Scientist: A tyrosine on a loop stands out at this site on the target, a bacterial SnoaL-like domain-containing protein.

The target sequence is MSVETVAKRLVALCREGKYEEAQKELYSKDAESIEPDGLPPGALGNVKGLDAIFEKGKKFQESIEQVHGGEISDPIVAGNWFSCIMTLDVTMKQYGRVNMSEVCVYHVNKDGKIDKEQFFYDVG

The starting minibinder, of 94 residues, is GKKLSIKEYAKEFFKEARELFEEVKREKGLSEEEAERLADEAAKKFRKILRRMAKQYKISLKEALAEIIEQAGGPVPRGPAGREVMRAIKKLLE

Computed backbone of the complex, before any changes:
Amino acid sequence: MSVETVAKRLVALCREGKYEEAQKELYSKDAESIEPDGLPPGALGNVKGLDAIFEKGKKFQESIEQVHGGEISDPIVAGNWFSCIMTLDVTMKQYGRVNMSEVCVYHVNKDGKIDKEQFFYDVG
Amino acid sequence: GKKLSIKEYAKEFFKEARELFEEVKREKGLSEEEAERLADEAAKKFRKILRRMAKQYKISLKEALAEIIEQAGGPVPRGPAGREVMRAIKKLLE
């Protein structure tokens, strides 16, 4: 699959809330998932491997009490990389109602699989 | 004071975090000085809770904070509204 096709497919699945399906379909087994520097101790950090990425996503979903809304931008593609902006209006079980926003960046390997996801957001 | 479980300490901590978060949401256009003041005040409240927990469980403040964040599953608020809560959390370790 081309990088553009991978990017459009990822965004389409995520817009439907099918995050785990997107990972199963589009990610390499050894994919890396990277968070910003400066997170507090105990926060979900960097992981490697698809099983660890599933667990990080599961922990994120379990932290959410209710989804009020969200948007995912169309992807922007350059070479073997694509990015999108994700926003969520949610009630977190512990923090209350928050409006989240982040830039998501993805690398596609020569086999047409995502082997790196990296998230950028303000951490104080 | 009363001995609390880890979940009960986390509940007290997140009550204070939610209060800071709601205050930040009500105050559009916070100056850097105002944001710093709010973070300092919240950090004092967080530290009081964490010191009690740390003393009871014979752990460091950093270890107590890690355990509390893990009680939320690890995720933290992301984006502009969460920045001041995260600022306050970082200050308590200074």

How do they meet?

Colleague: All structures and binding effects here are computed, not measured. That tyrosine, Y95, and its neighbours face the binder's first helix. The third and fourth helices flank the target's P40 to A43 stretch, and the loop between them reaches target L44, F60 and E102. Each variant is compared with the parent sequence, the best design so far.

Scientist: What does F21W do in the first helix?

Colleague: Predicted affinity is about the same. Tryptophan lies against target R97 and V98, as phenylalanine does, and adds a hydrogen bond to the R97 backbone without evident benefit.

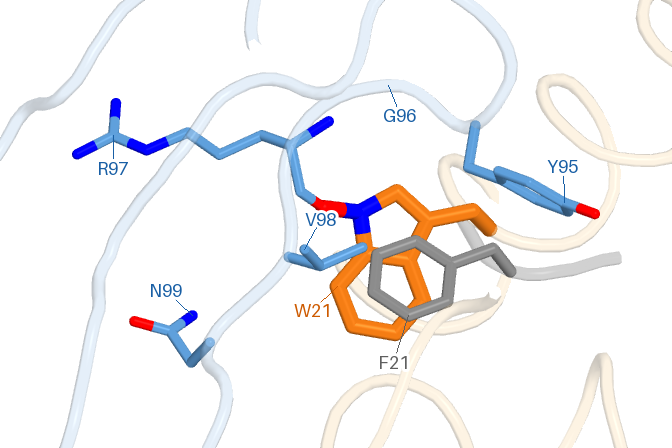
F21W beside target Y95 to N99, with the old side chain gray, the new one orange and target residues blue. Only one of the repeated predictions is pictured each time, with dashes for its possible hydrogen bonds; the description keeps to bonds found in a majority of the models.

Scientist: And R87Q, in the fourth helix?

Colleague: It is expected to make little difference. Glutamine rests against the target's terminal G124, which arginine only grazes, while binder F21 loses contact with target R97.

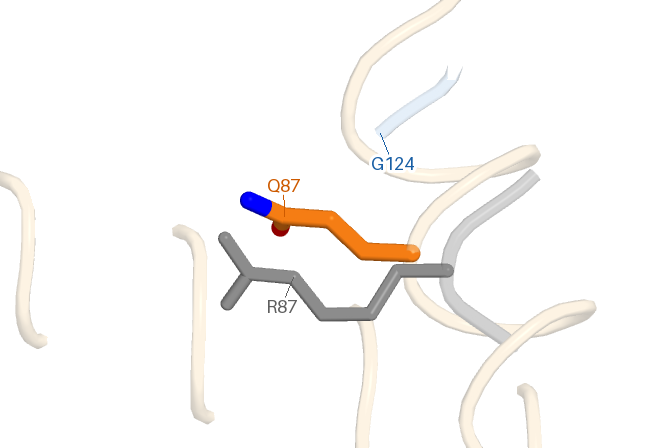
R87Q beside target G124.

Scientist: What about F14V+L93V?

Colleague: Predicted affinity is lower. In the parent sequence, F14 in the first helix covers target Q94 and Y95, and L93 in the fourth meets target P41. Smaller side chains may leave gaps, but this variant's placement is too uncertain to tell.

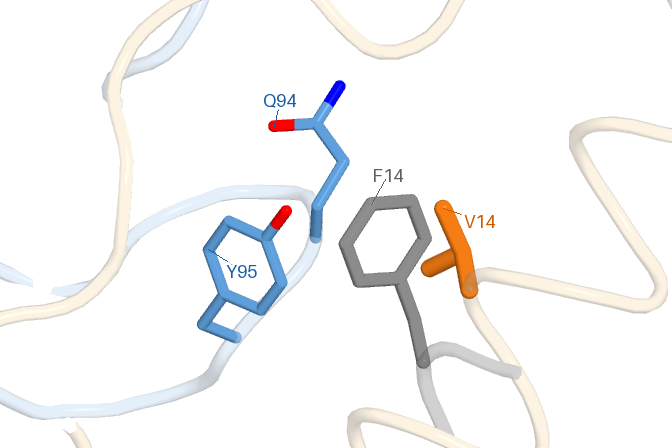
F14V beside target Q94 and Y95.

Scientist: How does G74Q fare in the binder's loop?

Colleague: Expected binding is essentially unchanged. Glycine's backbone hydrogen bond with target L44 gives way to glutamine contacts with target F60 and M92, and some contacts elsewhere disappear. Gains and losses may cancel.

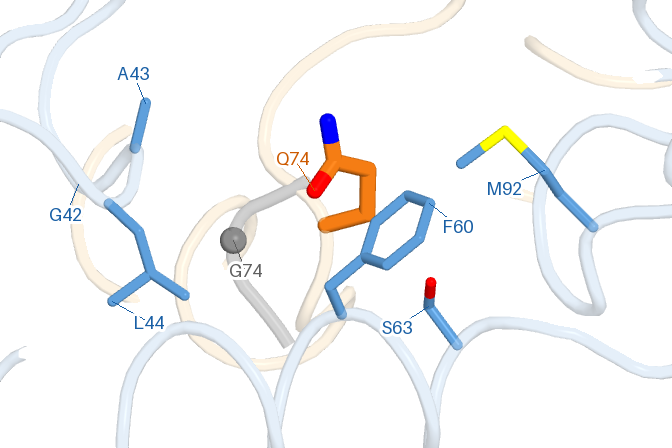
G74Q among target L44, F60 and M92.

Scientist: And P75V, next door?

Colleague: Predicted affinity is much higher, and this becomes the parent sequence. Valine retains proline's contacts with target F60 and S63, exchanges L44 for M92, and hydrogen bonds through its backbone to Y95. Proline lacks an amide hydrogen, so supplying one while staying nonpolar plausibly explains the gain. Binder K25 also gains a hydrogen bond to the target's R97 backbone, and binder R83 a salt bridge with target D122.

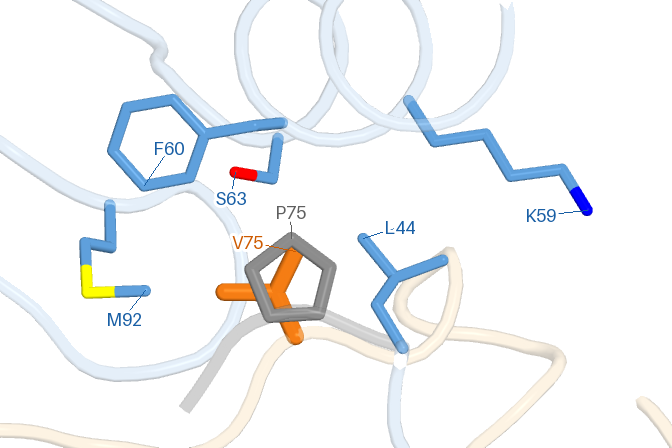
P75V among target L44, F60, S63 and M92.

Scientist: What happens with F21I+K44E?

Colleague: This is expected to be a much stronger binder, and both mutations join the parent sequence. Phenylalanine spreads across target Y95 to V98, whereas isoleucine touches just Y95 and V98. Binder A17 and R18 gain contacts with target Y95 and Q94, respectively, perhaps because a compact side chain lets the helix settle. Position 44, in the binder's second helix, has no persistent target contact either way, but the credit cannot be divided.

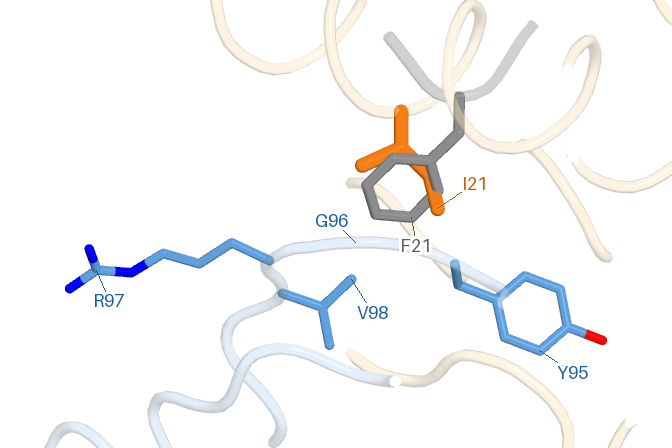
F21I beside target Y95 to V98.

Scientist: What about R18D+G73F?

Colleague: The pair is expected to hurt. In the first helix, R18 lies along target Q94 and Y95 and hydrogen bonds to the Q94 backbone, whereas the short aspartate hardly reaches that loop. Phenylalanine adds contacts with target K59, E62 and S63 where glycine offers little, but either mutation could be responsible.

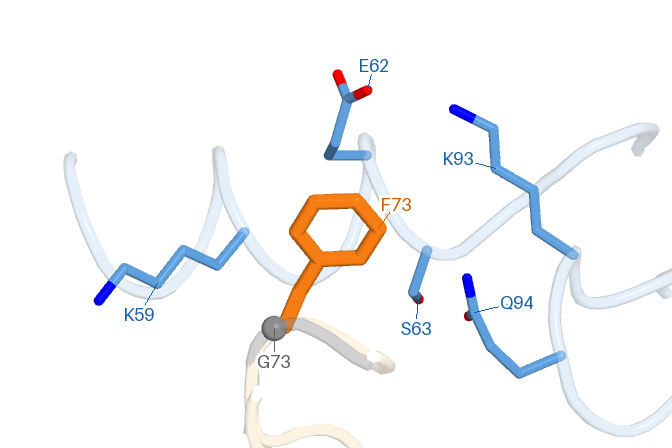
G73F beside target K59, E62 and S63.

Scientist: And G74F?

Colleague: Predicted affinity is much lower. The ring meets target P40, A43 and Y95, but the backbone bond with L44 goes, and binder K62, L65 and A66 all lose target P41. The bulk seems to pry the third helix away, despite new loop contacts.

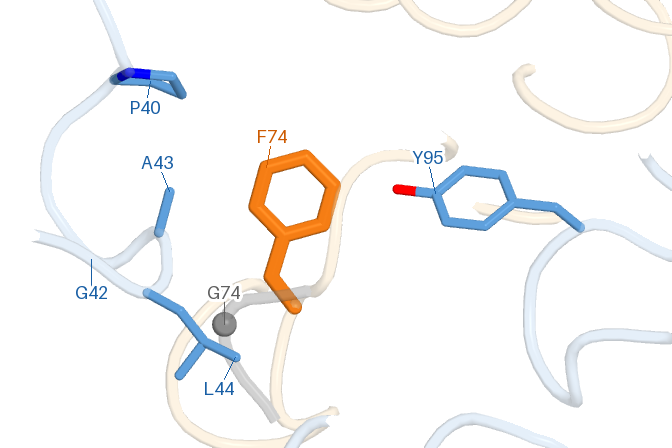
G74F among target P40, A43, L44 and Y95.

Scientist: What does G74Y do?

Colleague: It is expected to give a weaker binder. Tyrosine preserves the backbone bond with target L44 and leans on L44 and K59, but binder V75 loses target F60. Accommodating the ring may disturb its neighbour's fit.

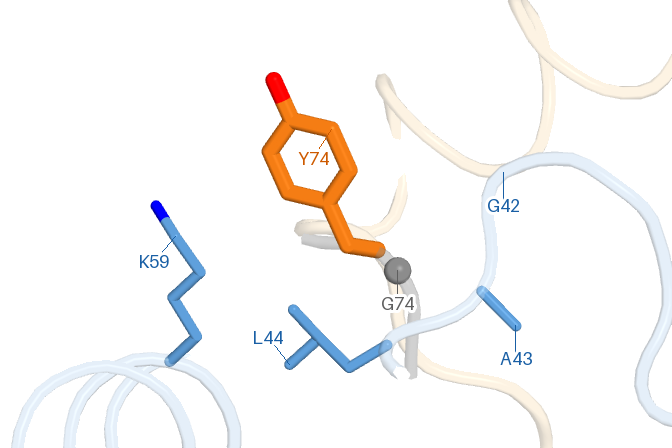
G74Y beside target L44 and K59.

Scientist: How about G73W+G74L?

Colleague: Together they are expected to hurt greatly. Tryptophan reaches target K59, while leucine keeps the L44 backbone bond and presses against target P40 and A43. As with G74F, the third helix loses target P41, suggesting similar crowding, though leucine's effect is not isolated.

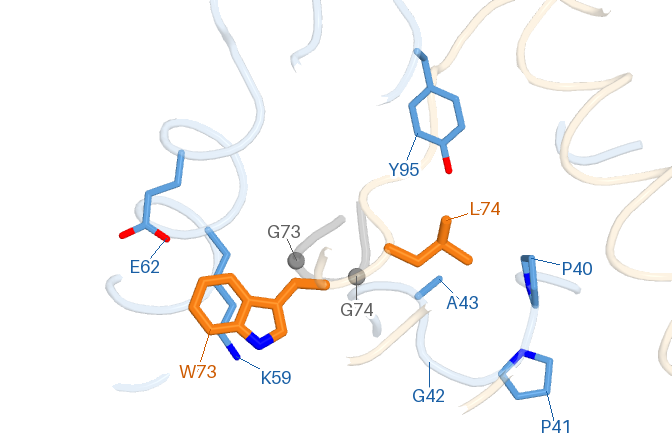
G73W+G74L near target P40, P41, A43 and K59.

Scientist: And I21K+I89V?

Colleague: This variant's predicted affinity is far lower. Lysine still touches target V98 and hydrogen bonds to the Y95 and R97 backbones, but isoleucine's nonpolar contact with Y95 is gone, and binder A17, R18 and K25 each lose an interaction. A charge may suit this patch poorly. Binder position 89, in the fourth helix, only skims target P40 either way, though it could contribute.

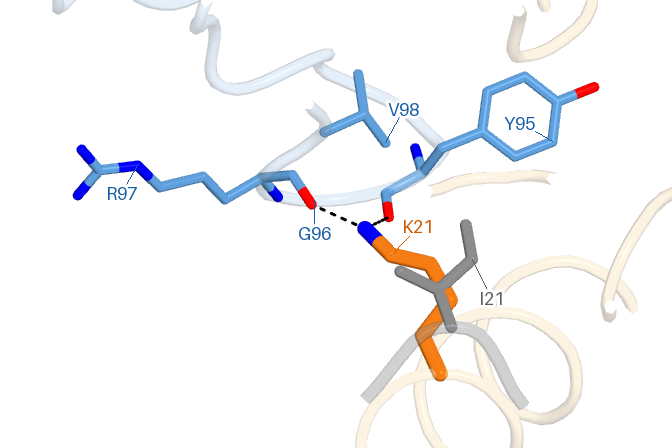
I21K beside target Y95, R97 and V98.

Scientist: What comes of F14S+E70L?

Colleague: A weaker binder is expected. Serine hydrogen bonds to the target's Q94 backbone but gives up the ring's contact with Y95, and binder R18 shifts its bonding from target Q94 to M92 and K93. Leucine, in the third helix, meets target G42 more fully than glutamate does. Uncovering Y95 may be the cost, though the mutations come together.

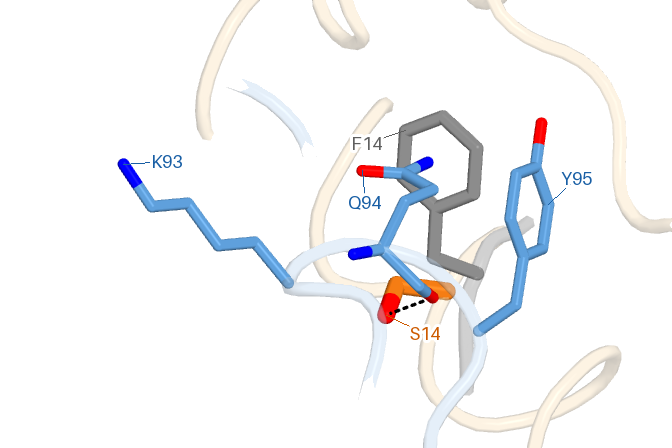
F14S beside target K93, Q94 and Y95.

Scientist: And V75R+M86R?

Colleague: Predicted affinity holds roughly level, so the parent sequence stays. R75 loses target S63 but keeps F60, M92 and the backbone bond to Y95, consistent with that bond mattering more than valine's shape. In the fourth helix, R86 keeps target V123 and trades P40 for G124, while binder R83 loses its salt bridge.

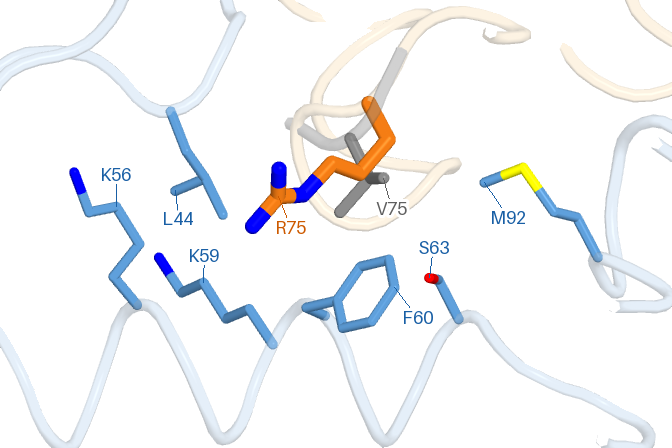
V75R among target F60, S63 and M92.

Scientist: What does R78Y do in the loop?

Colleague: It is expected to be neutral and is not carried forward. Tyrosine sits against target M100 and Y121 as arginine does, and replaces the salt bridge to E102 with a hydrogen bond. Both offer a broad surface with a polar tip, which may suffice.

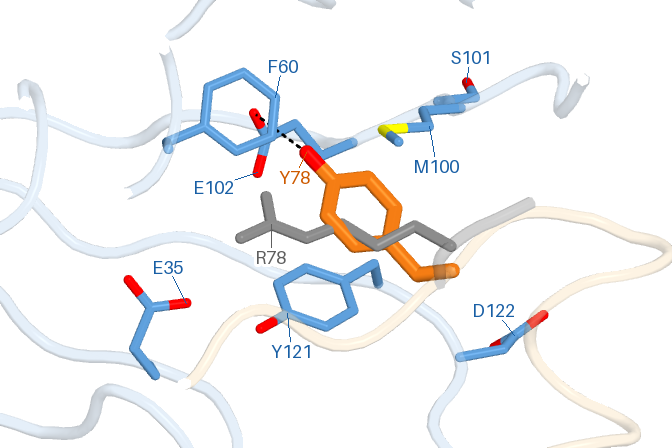
R78Y among target M100, E102 and Y121.

Scientist: How does I21E fare?

Colleague: It is expected to make a much weaker binder. Glutamate only brushes target Y95 and V98, where isoleucine nestles, and binder R18 loses close contact with target Q94. A carboxylate is costly to remove from water, and this nonpolar patch probably offers little in return.

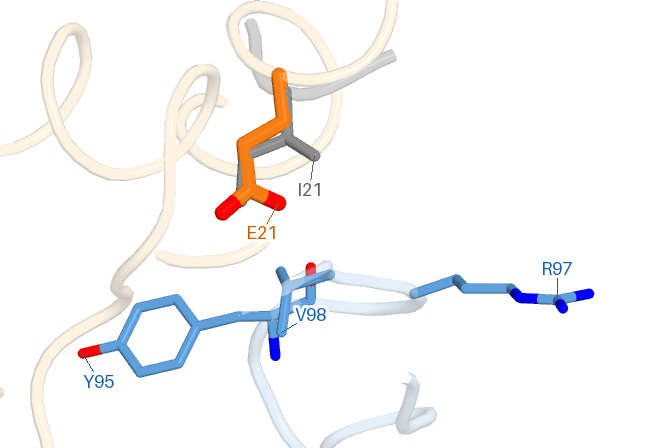
I21E beside target Y95, R97 and V98.

Scientist: And I21Y?

Colleague: Predicted affinity is lower. Tyrosine keeps target V98 and hydrogen bonds to the N99 backbone, but leaves Y95, and binder K25 loses its bond to target R97. The longer ring apparently fits less well than isoleucine.

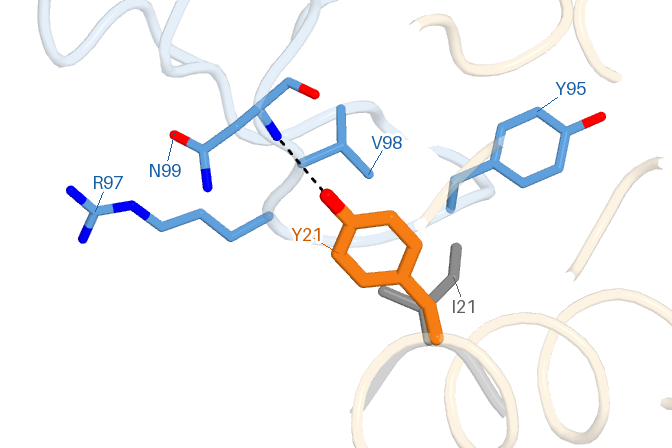
I21Y beside target Y95, V98 and N99.

Scientist: What about E70N?

Colleague: No appreciable change in affinity is predicted. Glutamate has only glancing contact with target G42 and asparagine has no lasting partner, so there seems little to lose.

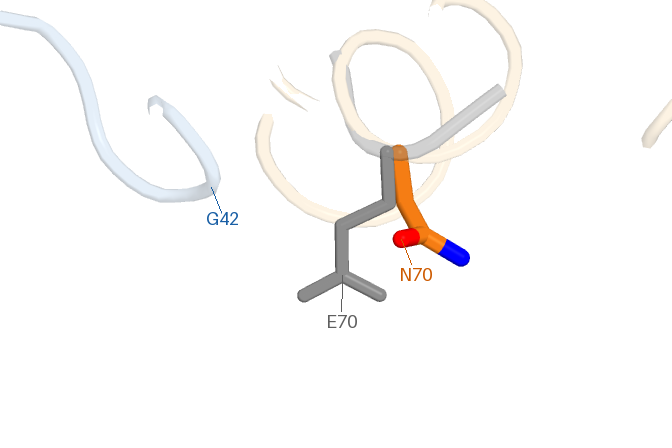
E70N near target G42.

Scientist: Which design comes out best overall?

Colleague: The one carrying F21I+K44E+P75V, with much higher predicted affinity than the start and a confidently modelled interface.

Its sequence is GKKLSIKEYAKEFFKEARELIEEVKREKGLSEEEAERLADEAAEKFRKILRRMAKQYKISLKEALAEIIEQAGGVVPRGPAGREVMRAIKKLLE

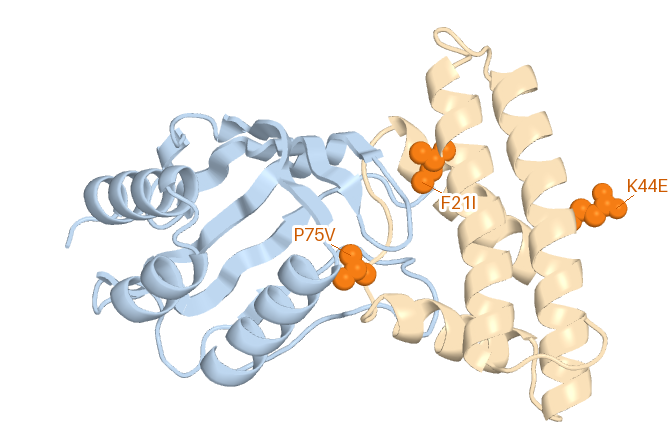
The final complex, with the target pale blue, the binder pale orange and the side chains changed by F21I+K44E+P75V as orange spheres.

Scientist: So what does this target want from a binder?

Colleague: The predictions favor surrounding target Y95. The binder's first helix supplies aromatic F14, small A17, a long hydrogen bond donor at 18 and a compact hydrophobic side chain at 21. In the binder's loop, they favor a backbone amide at 75, with enough hydrocarbon to meet target F60 and M92, and accept arginine or tyrosine at 78 against target M100, E102 and Y121. Binder K62, L65 and A66 cradle target P41, while R83, M86 and K90 hold the target's tail.

They disfavor charge or tyrosine at binder position 21 and, judging only from paired mutations, small residues at 14 or aspartate at 18. Glycine suits binder position 74, and glutamine is tolerated in the starting design, but bulky hydrophobic residues there are expected to hurt. Extra hydrogen bonds are not predicted to repay lost nonpolar contact with target Y95.